Mutating a minibinder against a Burkholderiales Mrr-like domain protein

The target was a restriction system protein Mrr-like N-terminal domain-containing protein from Burkholderiales.

Target sequence: MKTNYSTIDHAICAAIYSGADNFTRLTTQRSVMDLADSIAGQENTQPRKGYAPVFGWRILDRRLQALRKAGRIIYKGGRWQITTTPSCDDVGGEKP

Starting binder sequence: SEVSEEDLASLARIILRMSEDELEEFVRIFARYEPSLEILRRLKRALRRNGASERMVRRVDRIFRRAIQ

Predicted complex (target, then binder):
Amino acid sequence: MKTNYSTIDHAICAAIYSGADNFTRLTTQRSVMDLADSIAGQENTQPRKGYAPVFGWRILDRRLQALRKAGRIIYKGGRWQITTTPSCDDVGGEKP
Amino acid sequence: SEVSEEDLASLARIILRMSEDELEEFVRIFARYEPSLEILRRLKRALRRNGASERMVRRVDRIFRRAIQ
């Protein structure tokens, strides 16, 4: 069963829009990290031999990369920015 | 926005609760996002102010410097 990430992705984008546009600040945002910690907790209940625990900040990192790959955010000058153009043709950012 | 001293203090308190394995992984990822010795210096100060042992401060320093090489 796949985890629905729409809620945490929305929270990440809302936090970036409100000014929490670097990784350090995002890890201090409870609106994001309560969700990330919950997802990590759910993953850690799965019976997977030999796997290290998943942490909320790891979930945050994964979702940031997924949002970037989907064209929803760009990374420029050490800061995340919400894309303001149509997603298909005019994404201005460079991948790090 | 710039990383503030308040942000680093909050992060330091989070780091202090990590296991050794979590700490190593976290600091490697953090160094990818913040590859700056200035940020490292400020984080070490925040760790000390929040009660980190010098052993922990040196471990964070080693992992970070290794990650940005």

Every structure and every effect on binding described here came from computation, not from experiment.

We began with three mutations in the binder: S1→Y, E25→M and F26→T. S1 had made a backbone hydrogen bond to the target's N22, E25 had lain against target W57 and formed a salt bridge with R58, and F26 had packed on target F23 and W57. Predicted affinity fell sharply relative to the starting design, our baseline. No reliable pose emerged, so we could only suspect that losing a charge pair and an aromatic ring together was too much.

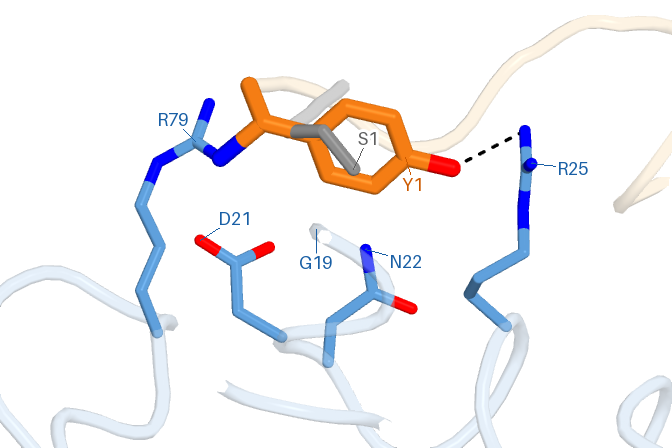
S1→Y near target G19, D21, N22, R25 and R79, with the old side chain gray, the new one orange and target residues blue. In every panel, a dashed line is a polar contact in that particular model; a bond that most other predictions lack is treated as absent in the text.

Round two combined D7→Q and F30→W. In the first helix, D7 had formed a salt bridge with target R25, while F30, in the second, only grazed target T24. This variant was predicted to bind worse than the baseline. W30 reached target F23 and hydrogen-bonded to T24, but neutral Q7 merely rested against R25, and S1 lost its hydrogen bond. Those losses may have outweighed the new contacts.

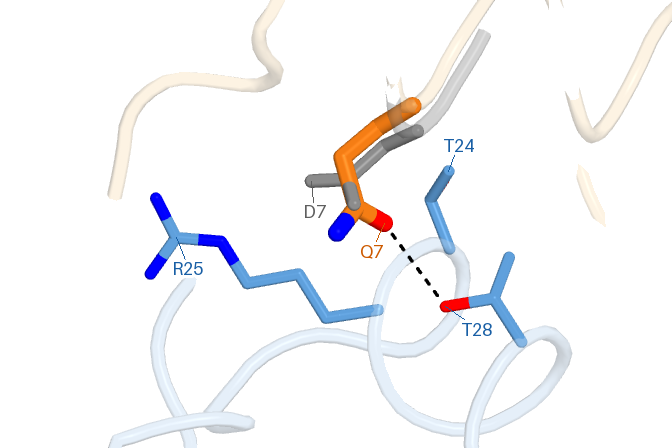
D7→Q beside target T24, R25 and T28.

Next came I14→K and E22→K. I14 had brushed target T27, and E22 had packed on target F55 and W57, hydrogen-bonding to the latter. The computed result was a large loss in binding. K14 found the backbone of T27, and K22 kept the packing but not the hydrogen bond, while binder E25 and I29 slipped off W57. Lysine cannot accept a hydrogen bond from tryptophan, which may have loosened this patch.

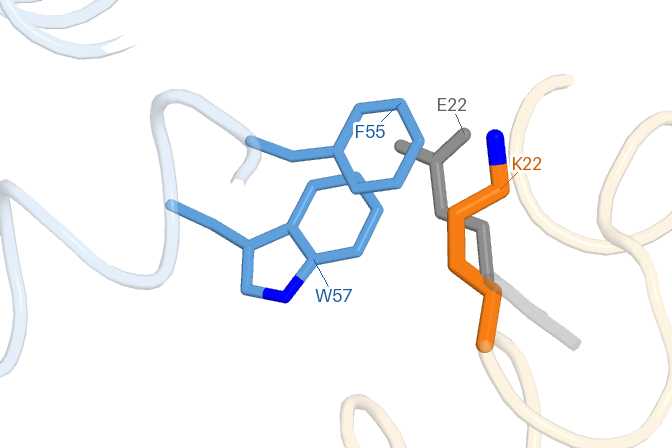
E22→K beside target F55 and W57.

Round four paired E22→Y, at that same patch, with Y33→W. Y33 had nestled among target F23, D61, Y75 and W80, hydrogen-bonding to D61 and Q65. Modelled affinity dropped steeply. W33 reached target L64 and R68, and neighboring binder residues gained contacts, but the hydrogen bonds to Q65 and W57 disappeared, as did D7's packing on target R25. Extra bulk apparently could not replace well-placed polar groups.

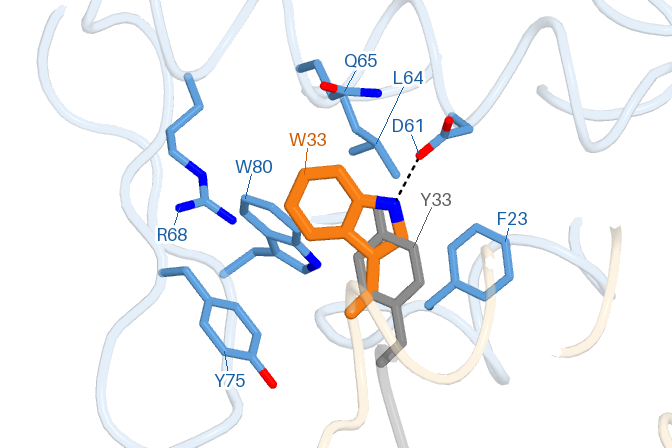
Y33→W among target F23, D61, L64, Q65, R68, Y75 and W80.

We then looked at E22→D with E34→A, shortening the binder's hydrogen-bond partner for target W57 and trimming a loop residue that skimmed target N22 and T24. The pair was expected to bind far worse than the baseline. The complex could not be modelled with confidence. Aspartate keeps the charge but may lack the reach, although the alanine could also have contributed.

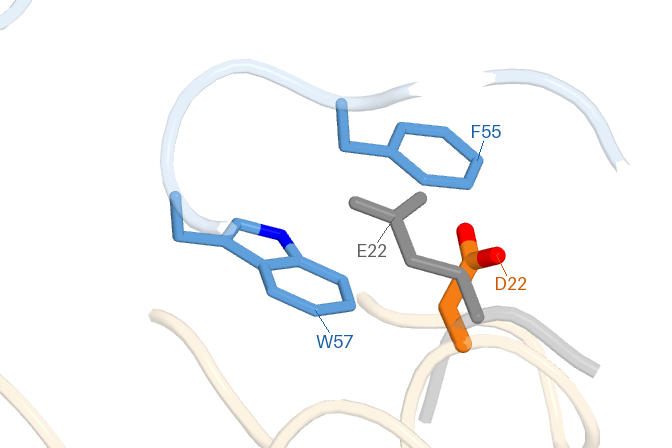
E22→D near target F55 and W57.

Round six brought L11→Y, E22→S and E34→F. L11 had lightly touched target T24 and T27, E34 had lain near N22 and T24, and E22 had leaned on F55 and W57. The prediction for binding was a heavy loss. With no trustworthy pose, the cause stayed open: serine may have been too short, or the new rings too bulky.

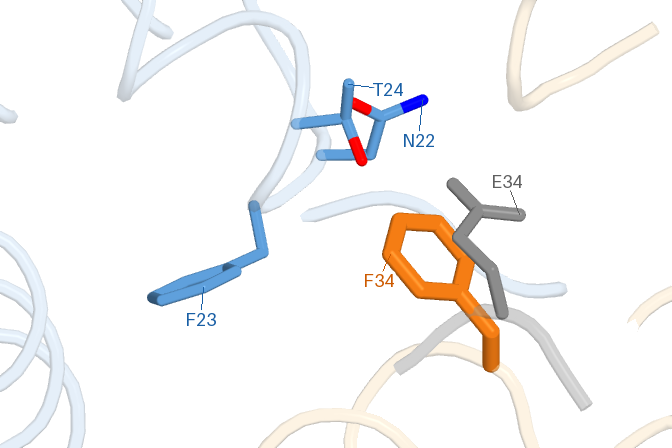
E34→F near target N22, F23 and T24.

In round seven the mutations were L8→R, R32→Q and Y33→F. L8 had been marginally in contact with target T24, and R32 with D61 and Q65, the two residues to which Y33 hydrogen-bonded. Predicted affinity decreased greatly. The binder shifted, and neither R8 nor Q32 held a steady contact. F33 still packed on target F23, Y75 and W80 but lost the bonds to D61 and Q65, suggesting that the tyrosine hydroxyl helped fix the pose.

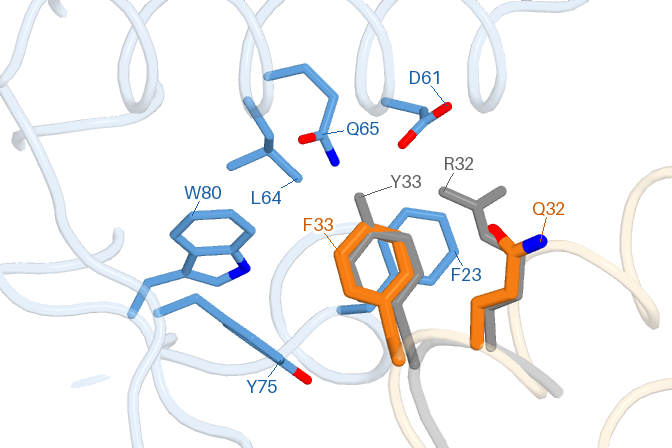
Y33→F and R32→Q beside target F23, D61, L64, Q65, Y75 and W80.

Round eight tried E2→F, V3→T and Y33→E. In the binder's opening loop, E2 had grazed target N22 and R25, and V3 had rested on T24; Y33 had filled the aromatic pocket. This design was predicted to bind much more weakly. The pose moved, with F2 on target R25 and T28, T3 without a steady partner, and E33 turned toward N22, F23 and T24. D7 lost its salt bridge. A carboxylate was plausibly unwelcome beside the target's acidic D61.

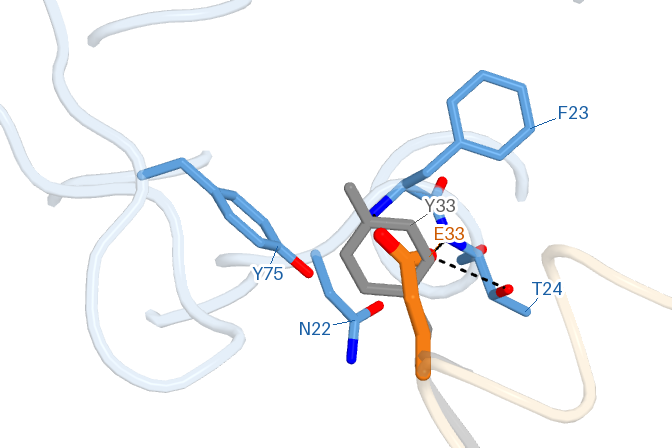
Y33→E with target N22, F23, T24 and Y75, the old binder laid onto the new pose.

The following round combined E25→K, R32→H and E34→D. E25 had paired with target R58, whereas R32 and E34 had made only glancing contacts. The modelled outcome was a loss relative to the baseline. K25 stayed on target W57 but left R58, as one might expect of two positive charges, and H32 and D34 remained peripheral. The charge reversal seemed the likeliest cause.

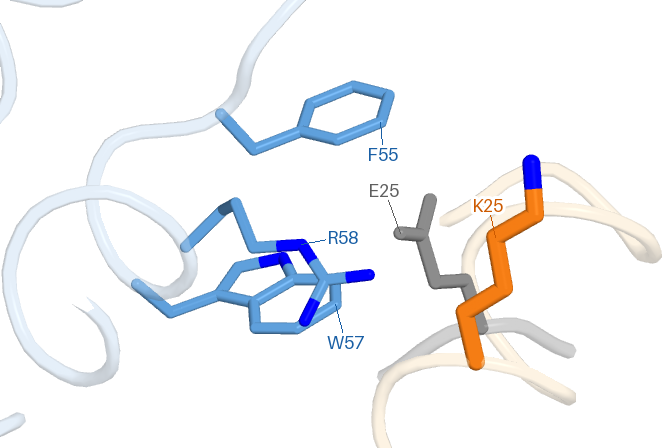
E25→K beside target F55, W57 and R58.

Round ten made D7→E and I29→A. D7 had been the partner of target R25, and I29 had packed on target W57 and D61. Computed affinity fell a long way. E7 preserved the salt bridge, but A29 no longer reached D61, and S1 lost its hydrogen bond. With the charge pair intact, suspicion fell on the gap left by the smaller alanine.

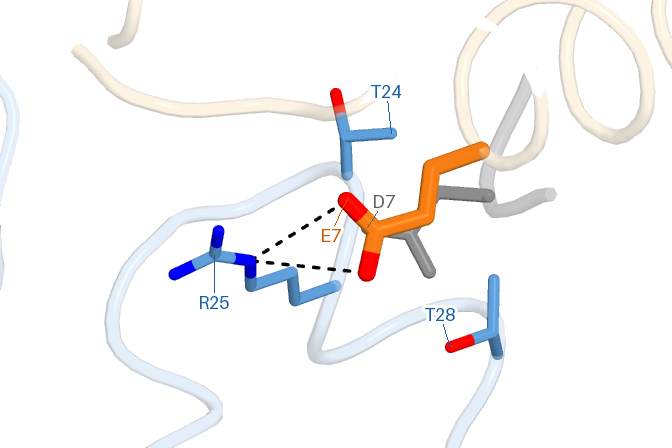
D7→E beside target T24, R25 and T28.

Then came M18→L and Y33→L. M18, in the loop between helices, had just brushed target W57, while Y33 had sat against F23, Y75 and W80. The variant was computed to bind far worse than the baseline. It yielded no dependable pose. Leucine is hydrophobic, but it offers neither a flat ring nor a hydroxyl, which the pocket may have required.

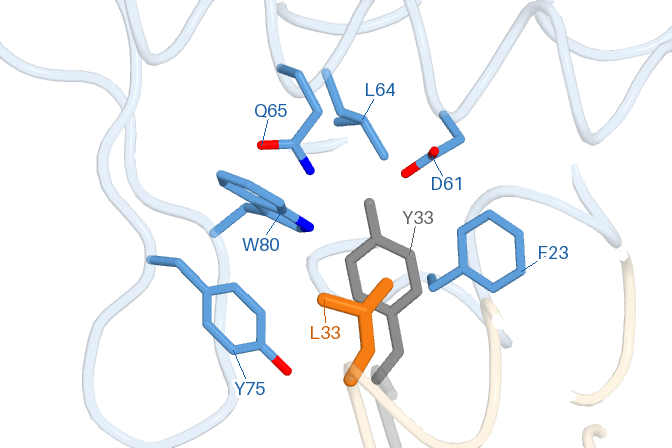
Y33→L near target F23, D61, L64, Q65, Y75 and W80.

Round twelve introduced two arginines, E2→R at the fringe near target N22 and R25, and Y33→R in the pocket by target D61. Binding showed a large predicted loss. Arginine could in principle have paired with D61, but no convincing complex formed. A long, flexible cation was perhaps a poor substitute for the ring.

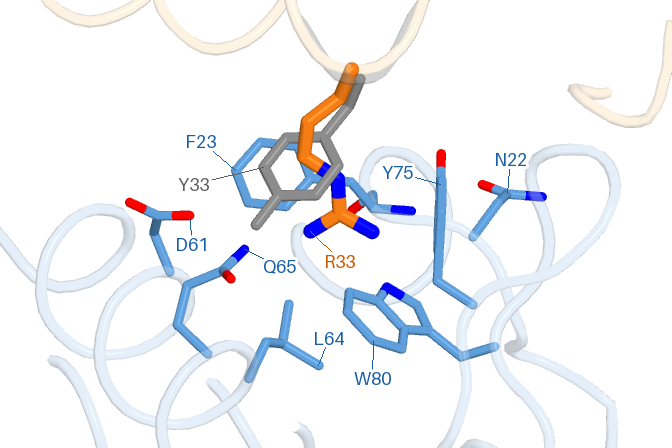
Y33→R with target N22, F23, D61, L64, Q65, Y75 and W80, the variant laid onto the earlier design's pose.

Round thirteen used E2→S, I29→N and F30→H. E2 and F30 had touched the target only lightly, while I29 had lain across its W57 and D61. Expected affinity decreased severely. The binder adopted a different pose, with S2 making no steady contact, N29 skimming target T24 and T28, and H30 skimming T27. Making the helix face more polar may have removed what held it in place.

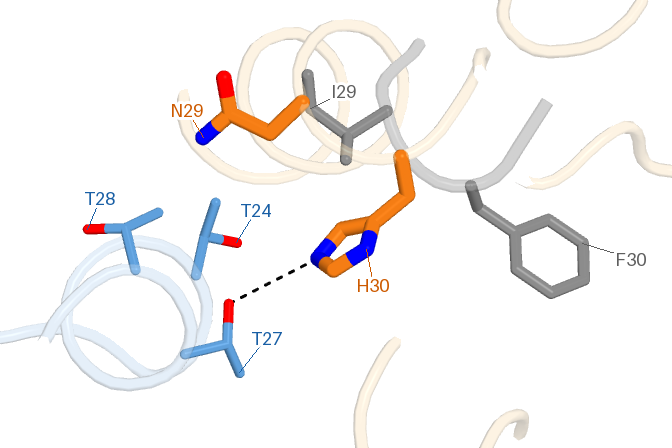
I29→N and F30→H with target T24, T27 and T28, the old binder laid onto the new pose.

We turned next to F26→K and E34→R. F26 had bridged the target's F23 and W57, and E34 had sat at the edge near N22 and T24. Relative to the baseline, this pair was predicted to bind much worse. The pose was too uncertain to read, but a charge between two aromatic rings could have been costly, and the earlier variant lacking F26 had fared similarly.

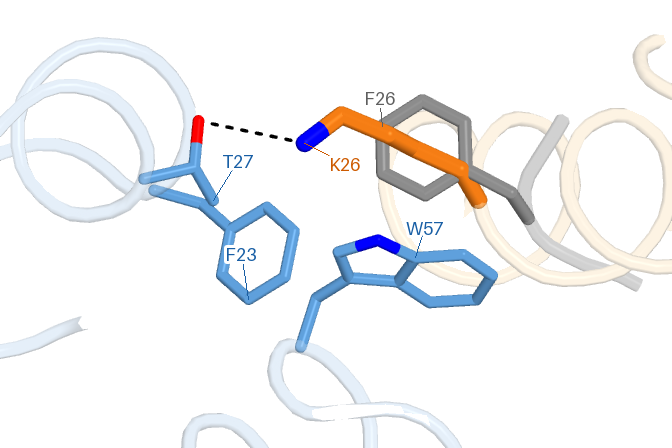
F26→K near target F23, T27 and W57.

Round fifteen joined S1→V, V3→T and E22→L. The old residues had contacted target N22, T24, and the F55 and W57 pair, respectively. The computed verdict on binding was a major loss. Yet V1 made backbone hydrogen bonds to target D21 and N22, T3 bonded to N22, and L22 kept its packing. The contacts explained little, except that the hydrogen bond to W57 was again missing.

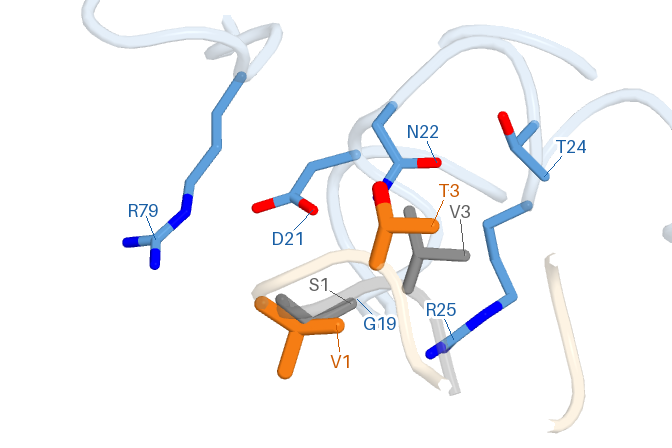
S1→V and V3→T beside target G19, D21, N22, T24, R25 and R79.

In round sixteen we examined E2→N with I14→K. E2 had grazed target N22 and R25, and I14 had grazed T27. Predicted affinity increased, and this design became the baseline, with both mutations carried forward. N2 hydrogen-bonded to target D21 and N22 and packed on R79, although S1 lost its own bond. A neutral amide plausibly suited the acidic D21 better than glutamate had. K14 sat near the like-charged target R30 and had no obvious benefit, but its presence here pointed to E22→K as the trouble in round three.

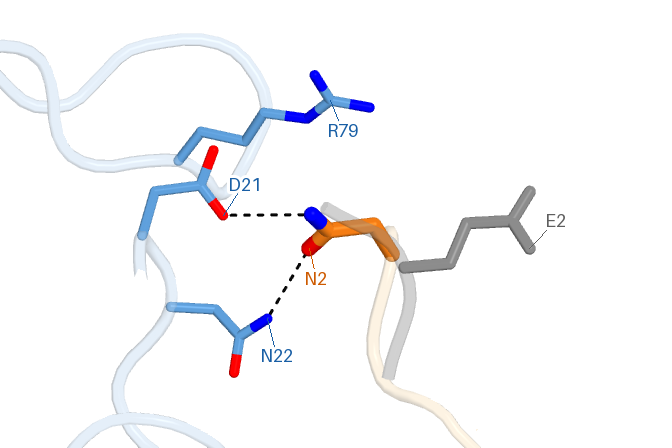
E2→N beside target D21, N22 and R79.

On that baseline we tried A9→S, E25→Q and F30→Y. A9 had no steady contact, E25 had packed on target W57 and paired with R58, and F30 had scarcely reached T24. This variant was predicted to bind better, and it became the baseline with all three mutations. Y30 packed on target F23 and T24 and hydrogen-bonded to T24, while Q25 stayed on W57 and traded the salt bridge for a hydrogen bond to R58. Y33 gained target L64, R32 lost a salt bridge to D61, and S9 remained uninvolved. The added hydroxyl offered an appealing explanation, though it was never tested alone.

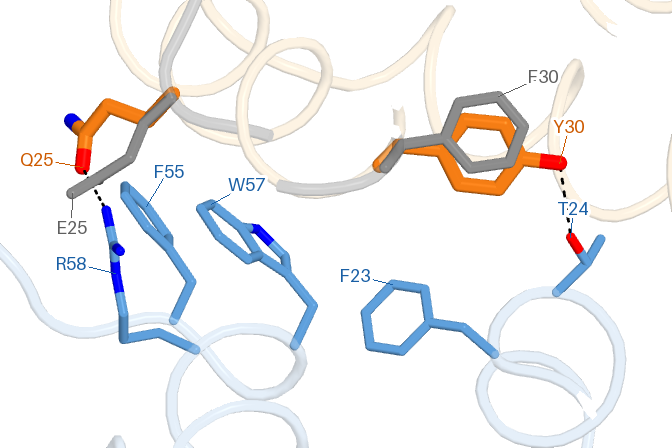
E25→Q and F30→Y beside target F23, T24, F55, W57 and R58.

Round eighteen combined K14→A, M18→G and Y33→N. K14 and M18 had lightly touched target T27 and W57, while Y33 now packed on F23, D61, L64, Y75, W80 and P96. Binding suffered a large predicted loss against the baseline. N33 kept hydrogen bonds to D61 and, through the backbone, Y75, but packed only on F23. A14 and G18 held no steady contacts, binder F26 left target F23, and R32 lost its bond to P96. Hydrogen bonding without the ring was apparently insufficient.

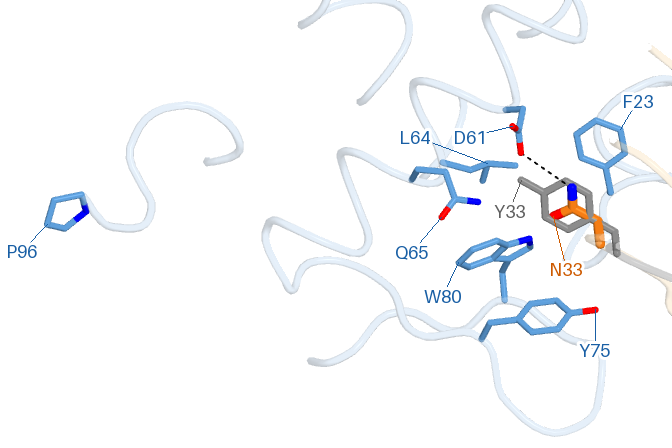
Y33→N among target F23, D61, L64, Q65, Y75, W80 and P96.

The best design overall was therefore that of round seventeen, carrying E2→N, A9→S, I14→K, E25→Q and F30→Y. It was predicted to bind far better than the start, with a confidently modelled interface.

Final binder sequence: SNVSEEDLSSLARKILRMSEDELEQFVRIYARYEPSLEILRRLKRALRRNGASERMVRRVDRIFRRAIQ

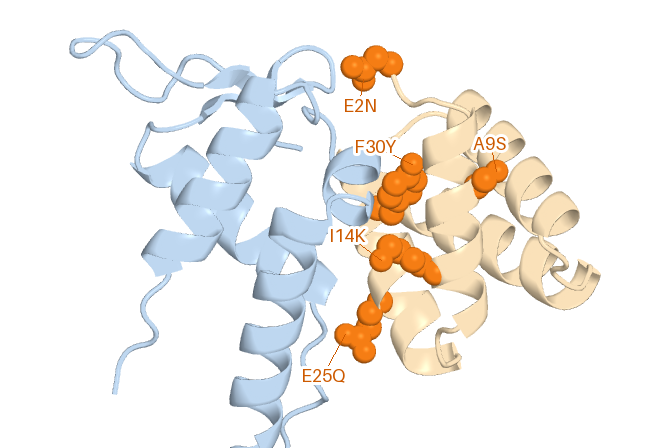
The whole final complex, with the target pale blue, the binder pale orange and the side chains that differ from the start as orange spheres.

So what did this target want? Mutations always came in groups, so each preference remained an inference. The predictions favored a second helix presenting tyrosine at binder position 33, with its ring among target F23, Y75 and W80 and its hydroxyl available to D61 and Q65. They favored phenylalanine at 26 and isoleucine at 29 against target W57, and glutamate at 22 to hydrogen-bond with that tryptophan. Tyrosine at 30 suited target F23 and T24, and glutamine at 25 suited R58. Toward the binder's N terminus, they favored asparagine at 2 near target R79, valine at 3 on T24, and an acid at 7 facing R25.

The predictions argued against replacing binder Y33 or E22, shrinking or polarizing positions 26 and 29, and placing a positive charge opposite target R58. They favored leaving that core intact and adding neutral hydrogen-bonding groups where the binder had only just reached the target.